The surface covered by the binder ran along the edge of a β-strand and onto the helices beside it. It belonged to an AAA-ATPase-like domain-containing protein from an unclassified Moorena, possibly represented here by a single domain, and the binder was a 77-residue miniprotein. All structures and changes in binding described below were computed, and none was measured.

Target sequence: MELLTWPEIWRIHQTDPSQAVIVLLNCLSIHPFTGSGFWGKVLSLIKTKLDSNPGLQADIDGFLQDGKSTAEDFRKVLGKLGAHNKFLVLLADDYDAVFRTHETYTEADMEAFLSECRSVAYFAEERQYLSMIVTSSRQSQSL

Starting binder sequence: MNKREAISVILEVTTDLKRNGKTPGLTAFMDFYSDGTVDIEVYLYTERYARFVKRALEEYIPDATIIRDGSILYVHN

Modelled complex:
């Protein structure tokens, strides 16, 4: 699986691993997919990389506490990483899972989630602490 | 171009332009199609950075169509 080999790709990209928090996510691991599930999984994976920063881990635990993690929670964590002279590298594979609606993840929920992702990528001041690569597989078809 | 190739090109280009791990971040959305083509949207921190990345991408993937809109690159290959 390509995610299992992504540490080699990170070695090419970054030479100072002490400042990078590297998170590898397969979106299919979020069952069933929801926006809050995505943000919660990302935050949980970030926490696992911060054993040297128990204060940051505690802050993340606060965001995970109610099971309703949000893009705003993610932005706050990015800001805290930046304050500690760190940045996030997020590799998200199988992002096509995001496009699969179901009873608790409607088309409106999907559109809101996609809008949140683009807002983080384009408008958030905290994007300066984020390197994110998101991959999906599509059939060759119009829209 | 396959997933590993696309990720490697984006990362290598940004590494060539790098600042020691404190380089302003990027976000890349990559859609891989069954006919072997890829669409990539790259969100970069500044327009200046996007201009550099576009020029470098043109060297790595000369057959790609690359359009810059401010700090965003749209790549089709």
């Amino acid at each position: 699986m390509e995610l299992l080999t992504w540490p080699e790709i990170w070695r090419i990209h970054q030479t100072d691993p002490s400042q990078a928090v590297i998170v590898l996510l397969n979106c299919l691991s979020i069952h069933p997919f929801t926006g809050s599930g995505f943000w919660g999984k990302v935050l949980s994976l970030i926490k696992t990389k911060l054993d040297s920063n128990p204060g940051l881990q505690a802050d993340i635990d606060g965001f995970l506490q109610d099971g309703k993690s949000t893009a705003e929670d993610f932005r706050k964590v990015l800001g805290k990483l930046g304050a500690h002279n760190k940045f996030l590298v997020l590799l998200a594979d199988d992002y096509d899972a995001v496009f699969r609606t179901h009873e608790t993840y409607t088309e409106a929920d999907m559109e809101a989630f996609l809008s949140e992702c683009r807002s983080v990528a384009y408008f958030a001041e905290e994007r300066q602490y984020l390197s994110m690569i998101v991959t999906s597989s599509r059939q060759s078809q119009s829209l | 171009m396959n997933k590993r190739e696309a990720i490697s090109v984006i990362l290598e280009v940004t590494t060539d332009l790098k600042r020691n791990g404190k380089t302003p971040g990027l976000t890349a959305f990559m859609d891989f199609y069954s006919d072997g083509t890829v669409d990539i949207e790259v969100y970069l921190y500044t327009e200046r950075y996007a201009r550099f990345v576009k020029r470098a991408l043109e060297e790595y993937i000369p057959d790609a169509t690359i359009i810059r809109d401010g700090s965003i690159l749209y790549v089709h290959n």

In the starting model, binder residues 26 to 34 paired backbone to backbone with target residues L130 to R138. The binder's first helix lay against target W6 and I133, while its second strand and the following loop met target A121, Y122, R127 and Q128. Each candidate was made from, and compared with, the best design so far, termed the baseline.

## Position 3

Once K was changed to S at position 3, the binder was predicted to be neither tighter nor weaker. K3 had formed a salt bridge with target D93 and packed against target T135, whereas the short serine made no lasting contact. Binder S8 gained a hydrogen bond to target E8, which may have compensated.

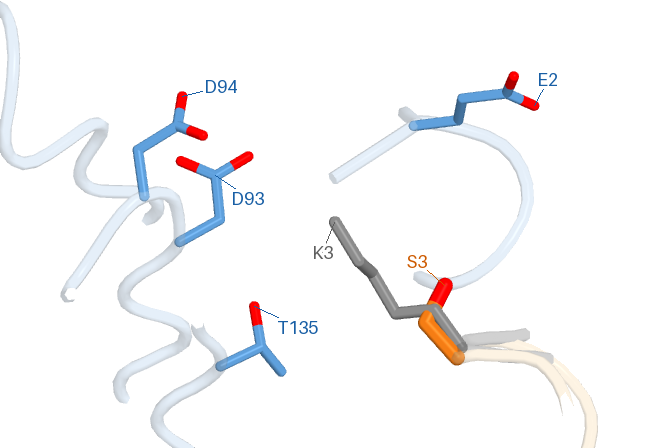
K to S at position 3 near target D93 and T135, with the old side chain in gray, the new one in orange and target residues in blue. Only one of the repeated predictions is pictured each time, with dashes for its possible hydrogen bonds; the description keeps to bonds found in a majority of the models.

## Position 45

With Y changed to R at position 45, predicted binding held steady. The tyrosine in this loop had rested on target R127 and Q128. Arginine retained only Q128, so the ring appeared dispensable.

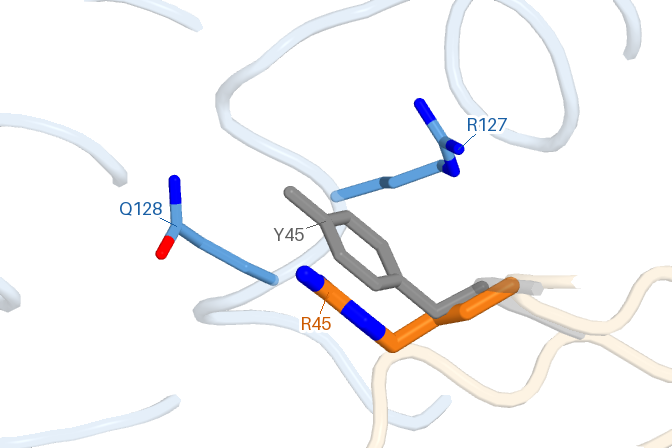
Y to R at position 45, beside target R127 and Q128.

## Positions 26, 34 and 45

The combination of L to E at position 26, S to E at position 34 and Y to Q at position 45 had a neutral predicted effect. Binder E26 kept its backbone pairing with target M132, lost that with L130 and hydrogen-bonded to S131. Binder E34 retained only packing on target Q139, binder D35 released target S140, and binder Q45 merely grazed target R127 and Q128. The ends of the paired strand seemed tolerant of fraying.

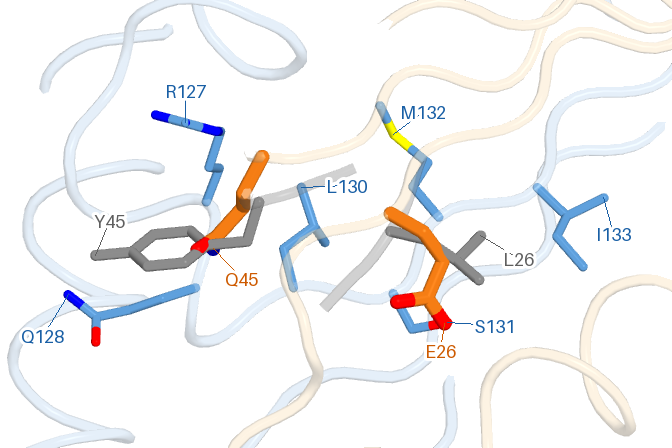
L to E at position 26 and Y to Q at position 45, with target R127, Q128 and L130 to I133.

## Positions 7, 11 and 45

With I to K at position 7, L to R at position 11 and Y to N at position 45, predicted affinity sank far below the baseline. The binder's I7 and L11 had both packed on target I133, and I7 also on target W6. In a shifted pose, binder K7 formed a salt bridge with target D93, binder R11 found no stable partner, and binder N45 hydrogen-bonded to target R127. Since position 45 had tolerated polar residues, placing charges on the helix's hydrophobic face was the likelier cause.

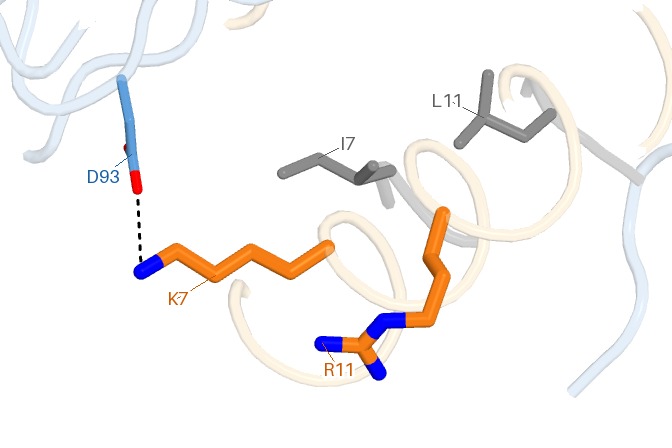
I to K at position 7 and L to R at position 11, with target D93 and the old binder superposed on the new pose.

## Position 29

The candidate with F to E at position 29 was predicted to bind more strongly and became the baseline. The phenylalanine, on the paired strand, had packed against target C117 and V134. Glutamate kept the V134 contact and hydrogen-bonded to target Y122, whose hydroxyl suits a carboxylate partner. This bond may have helped, although other contacts also rearranged, with binder R4 reaching target W6 and binder I10 reaching target I133.

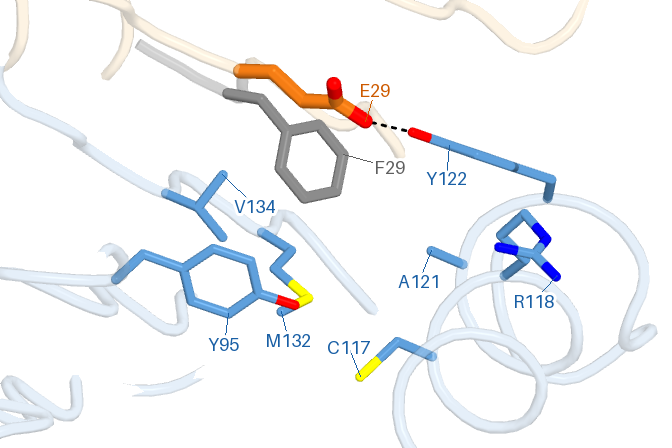
F to E at position 29, among target residues including C117, Y122 and V134.

## Position 30

Once M was changed to L at position 30, the modelled binder was no tighter and no weaker. Leucine, a hydrophobic residue of similar size, reproduced the packing on target I133 and T135 and the backbone bonds to target V134 and S136.

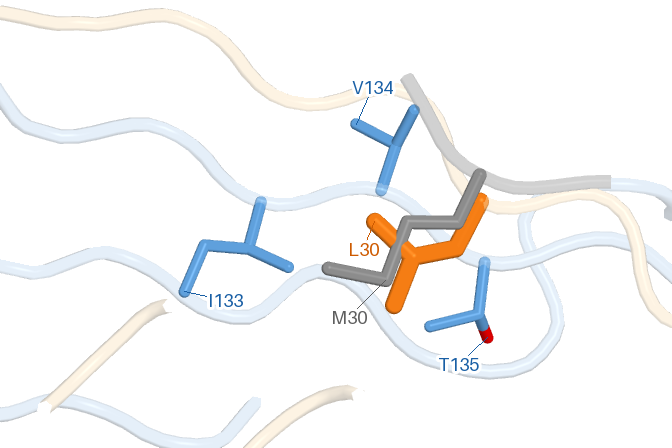
M to L at position 30, against target I133, V134 and T135.

## Positions 28, 29 and 32

With A to S at position 28, E to M at position 29 and F to Y at position 32, predicted binding deteriorated. Strand pairing survived, but binder M29 lacked the hydrogen bond to target Y122. Binder S28 and Y32 brought hydroxyl-bearing side chains against target I133 and T135, respectively, where partial burial of a polar group could be costly. The three effects could not be separated.

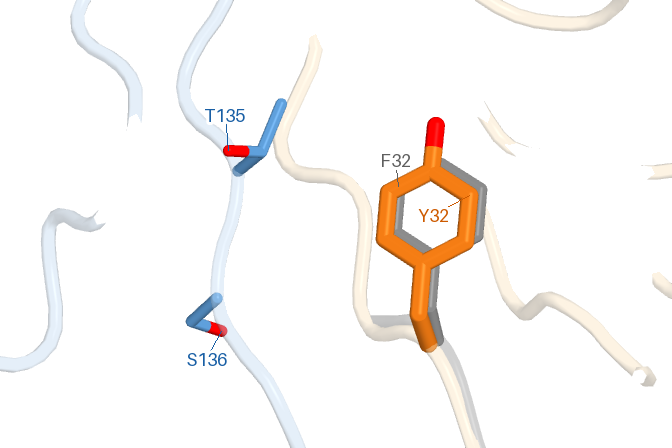
F to Y at position 32, beside target T135 and S136.

## Position 5, arginine

The mutation of E to R at position 5 was computed to be neutral for binding. Neither residue at this helix position made a persistent contact with the target, which probably explained why reversing the charge mattered so little.

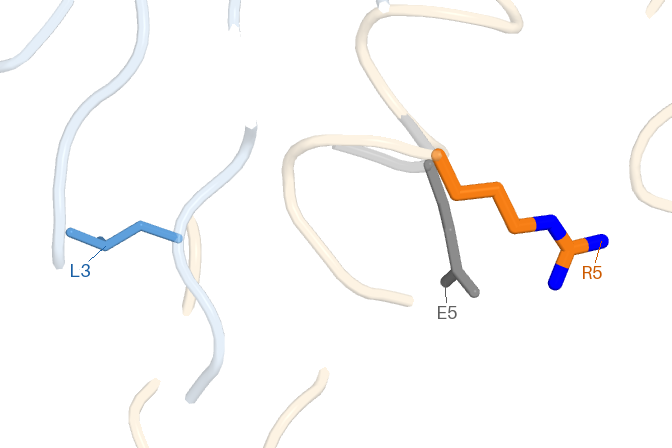
E to R at position 5, with target L3.

## Position 5, threonine

With E to T at position 5, predicted affinity stayed level with the baseline. Threonine likewise had no stable partner. New contacts elsewhere, including binder L11 on target V89, brought no evident benefit.

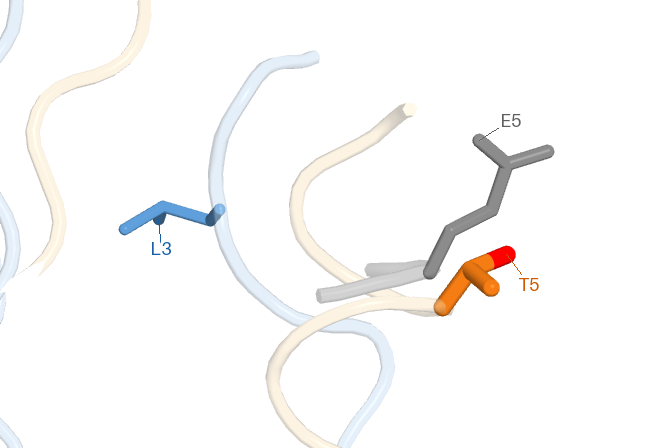
E to T at position 5, with target L3.

## Position 14

The candidate with T to I at position 14 showed stronger predicted binding and replaced the baseline. The threonine had packed on target F87, whereas isoleucine packed on target S131, and binder L11 and K18 gained contacts with target E8 and D16, respectively. A larger, wholly nonpolar side chain plausibly filled the space between the binder's helix and the target's sheet better.

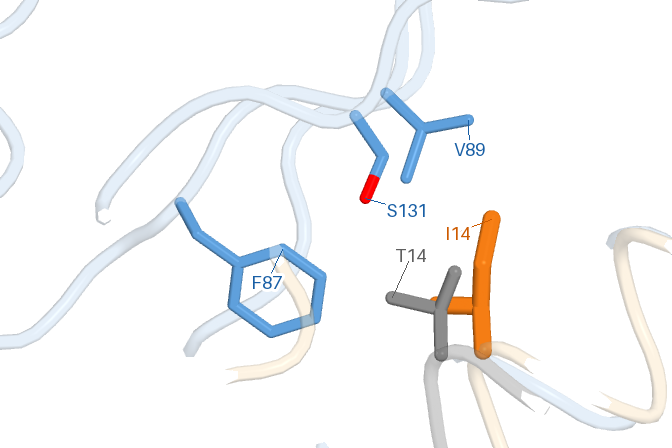
T to I at position 14, near target F87, V89 and S131.

## Positions 29, 43 and 45

Once E to F at position 29, Y to I at position 43 and Y to F at position 45 were introduced, the binder was predicted to be tighter, and all three were carried forward. Binder F29 gave up the hydrogen bond to target Y122 but packed on A121 as well as V134. Binder I43 extended its position's packing from target Y122 to A121, while binder F45 added packing on target Q128 and a backbone hydrogen bond to R127.

Binder E41 now hydrogen-bonded to target Y122, perhaps taking over the role of E29. The return of phenylalanine suggested that the preferred residue at position 29 depended on its neighbours, although no single mutation could be credited.

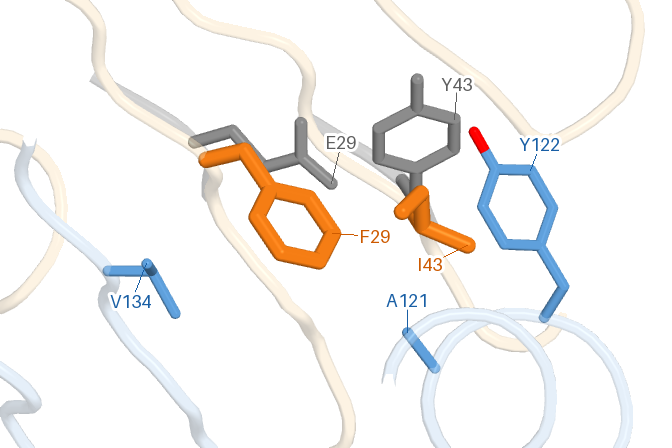
E to F at position 29 and Y to I at position 43, with target A121, Y122 and V134.

## Position 4

With R changed to E at position 4, computed binding held steady. Arginine had lain against target W6 and glutamate made no lasting contact, so that interaction appeared to contribute little.

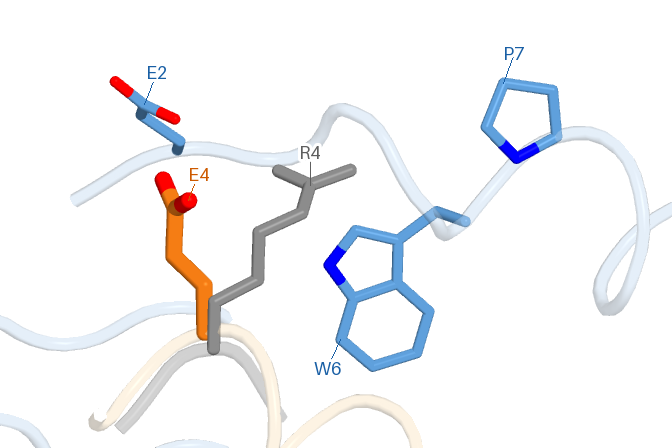
R to E at position 4, near target E2, W6 and P7.

## Position 27

The predicted effect of T to V at position 27 was neutral. Valine has nearly the shape of threonine and packed on the same target residues, A121 and M132, suggesting that the hydroxyl was unimportant.

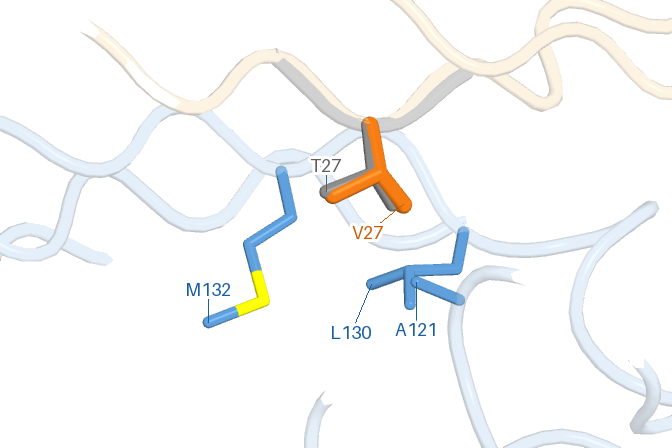
T to V at position 27, with target A121, L130 and M132.

## Positions 19, 32 and 44

With R to E at position 19, F to L at position 32 and L to K at position 44, predicted affinity fell below the baseline. Binder positions 19 and 44 lost their faint contacts with target R11 and T15 and with target R127, respectively, and binder F45 lost its backbone bond to R127. Binder L32 kept the strand pairing and still packed on target T135, though leucine offers less surface than phenylalanine. The loss could not be assigned to one mutation.

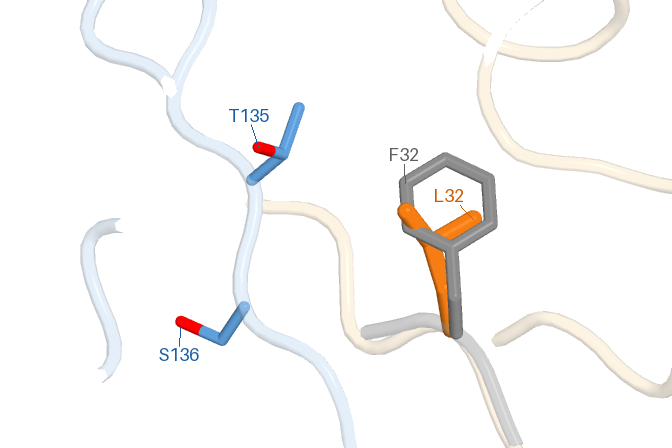
F to L at position 32, beside target T135 and S136.

## Position 34, leucine

The candidate with S to L at position 34 was on par with the baseline in predicted binding. It exchanged backbone pairing with target R138 for packing on target Q139, apparently an even trade at the strand's end.

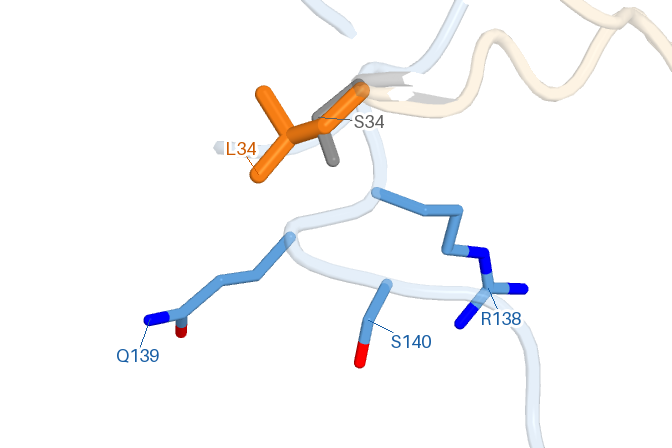
S to L at position 34, with target R138, Q139 and S140.

## Position 3, arginine

Once K was changed to R at position 3, the binder was expected to be neither tighter nor weaker. Arginine preserved the positive charge and the salt bridge with target D93, though not the packing on target T135.

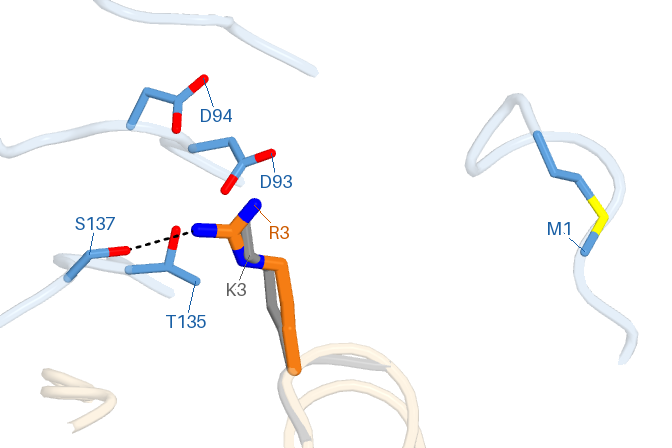
K to R at position 3, near target D93, D94 and T135.

## Positions 19, 23 and 35

With R to Y at position 19, T to I at position 23 and D to V at position 35, predicted binding deteriorated sharply. The binder could no longer be placed reliably, so its new contacts were unknown. Binder R19 and D35 had only brushed the target, whereas binder T23 had hydrogen-bonded to the backbone of target Q128. An isoleucine side chain cannot make that bond, which offered a possible but unproven explanation.

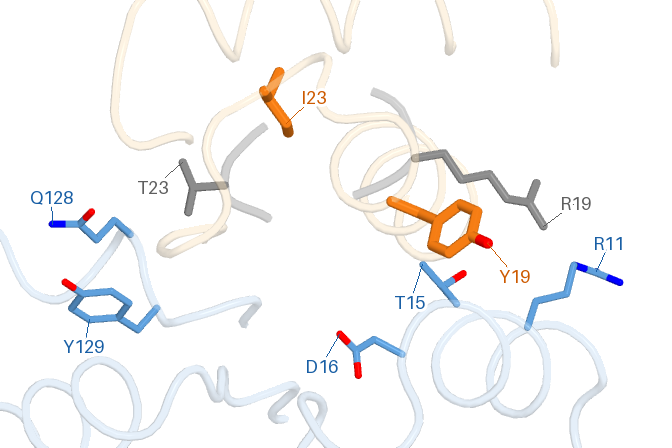
R to Y at position 19 and T to I at position 23, superposed on the earlier pose, with target R11, T15, D16, Q128 and Y129.

## Position 45, isoleucine

The mutation of F to I at position 45 was neutral for predicted binding. Isoleucine lost the packing on target Q128 but kept the packing and backbone bond with target R127, again suggesting that a ring was optional.

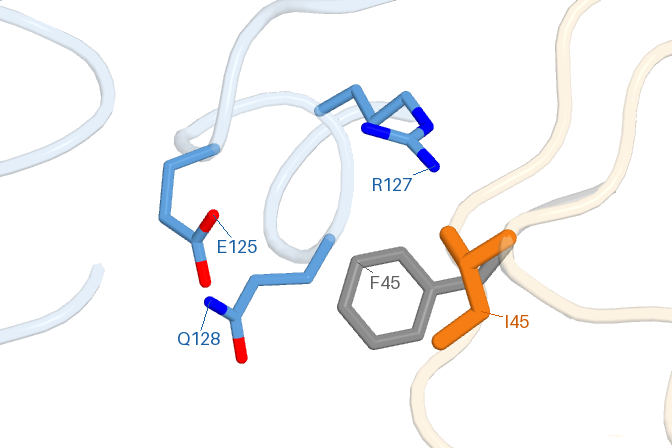
F to I at position 45, with target E125, R127 and Q128.

## Position 34, threonine

With S to T at position 34, modelled affinity remained level with the baseline. Threonine kept the pairing with target R138 and added packing on Q139 and hydrogen bonds to S140. Polar bonds at an interface's rim compete with water, which may explain the lack of gain.

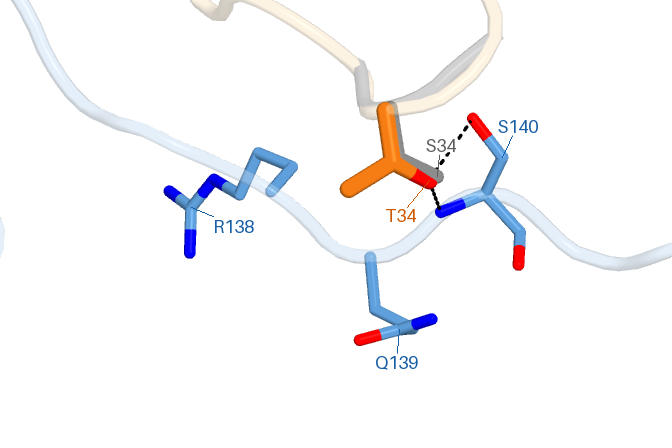
S to T at position 34, with target R138, Q139 and S140.

## The resulting design

The best design carried T to I at position 14, Y to I at position 43 and Y to F at position 45, with position 29 back at F. It was predicted to bind far better than the starting design, with a confidently modelled interface.

Final binder sequence: MNKREAISVILEVITDLKRNGKTPGLTAFMDFYSDGTVDIEVILFTERYARFVKRALEEYIPDATIIRDGSILYVHN

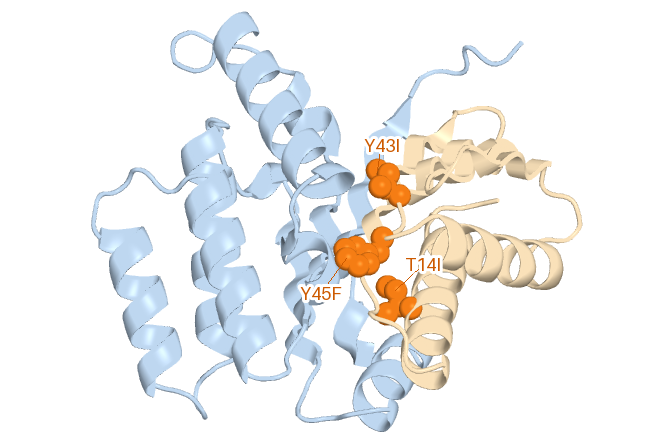
The final complex, with the target in pale blue, the binder in pale orange and side chains that differ from the start as orange spheres.

The predictions favored a binder whose residues 26 to 32 paired with the target's strand, with M or L at position 30 over target I133 and T135. They favored a hydrophobic helix face, with binder I7 and L11 on target I133 and binder I14 on target S131. Around target A121 and Y122, the preferred arrangement combined nonpolar packing from binder F29 and I43 with a hydrogen bond from binder E41. Binder positions 3, 4, 5, 34 and 45 were comparatively permissive.

Though the evidence came from combined mutations, the predictions argued against charges at binder positions 7 and 11, against replacing binder F32, and against removing the hydroxyl of binder T23 that engaged the backbone of target Q128.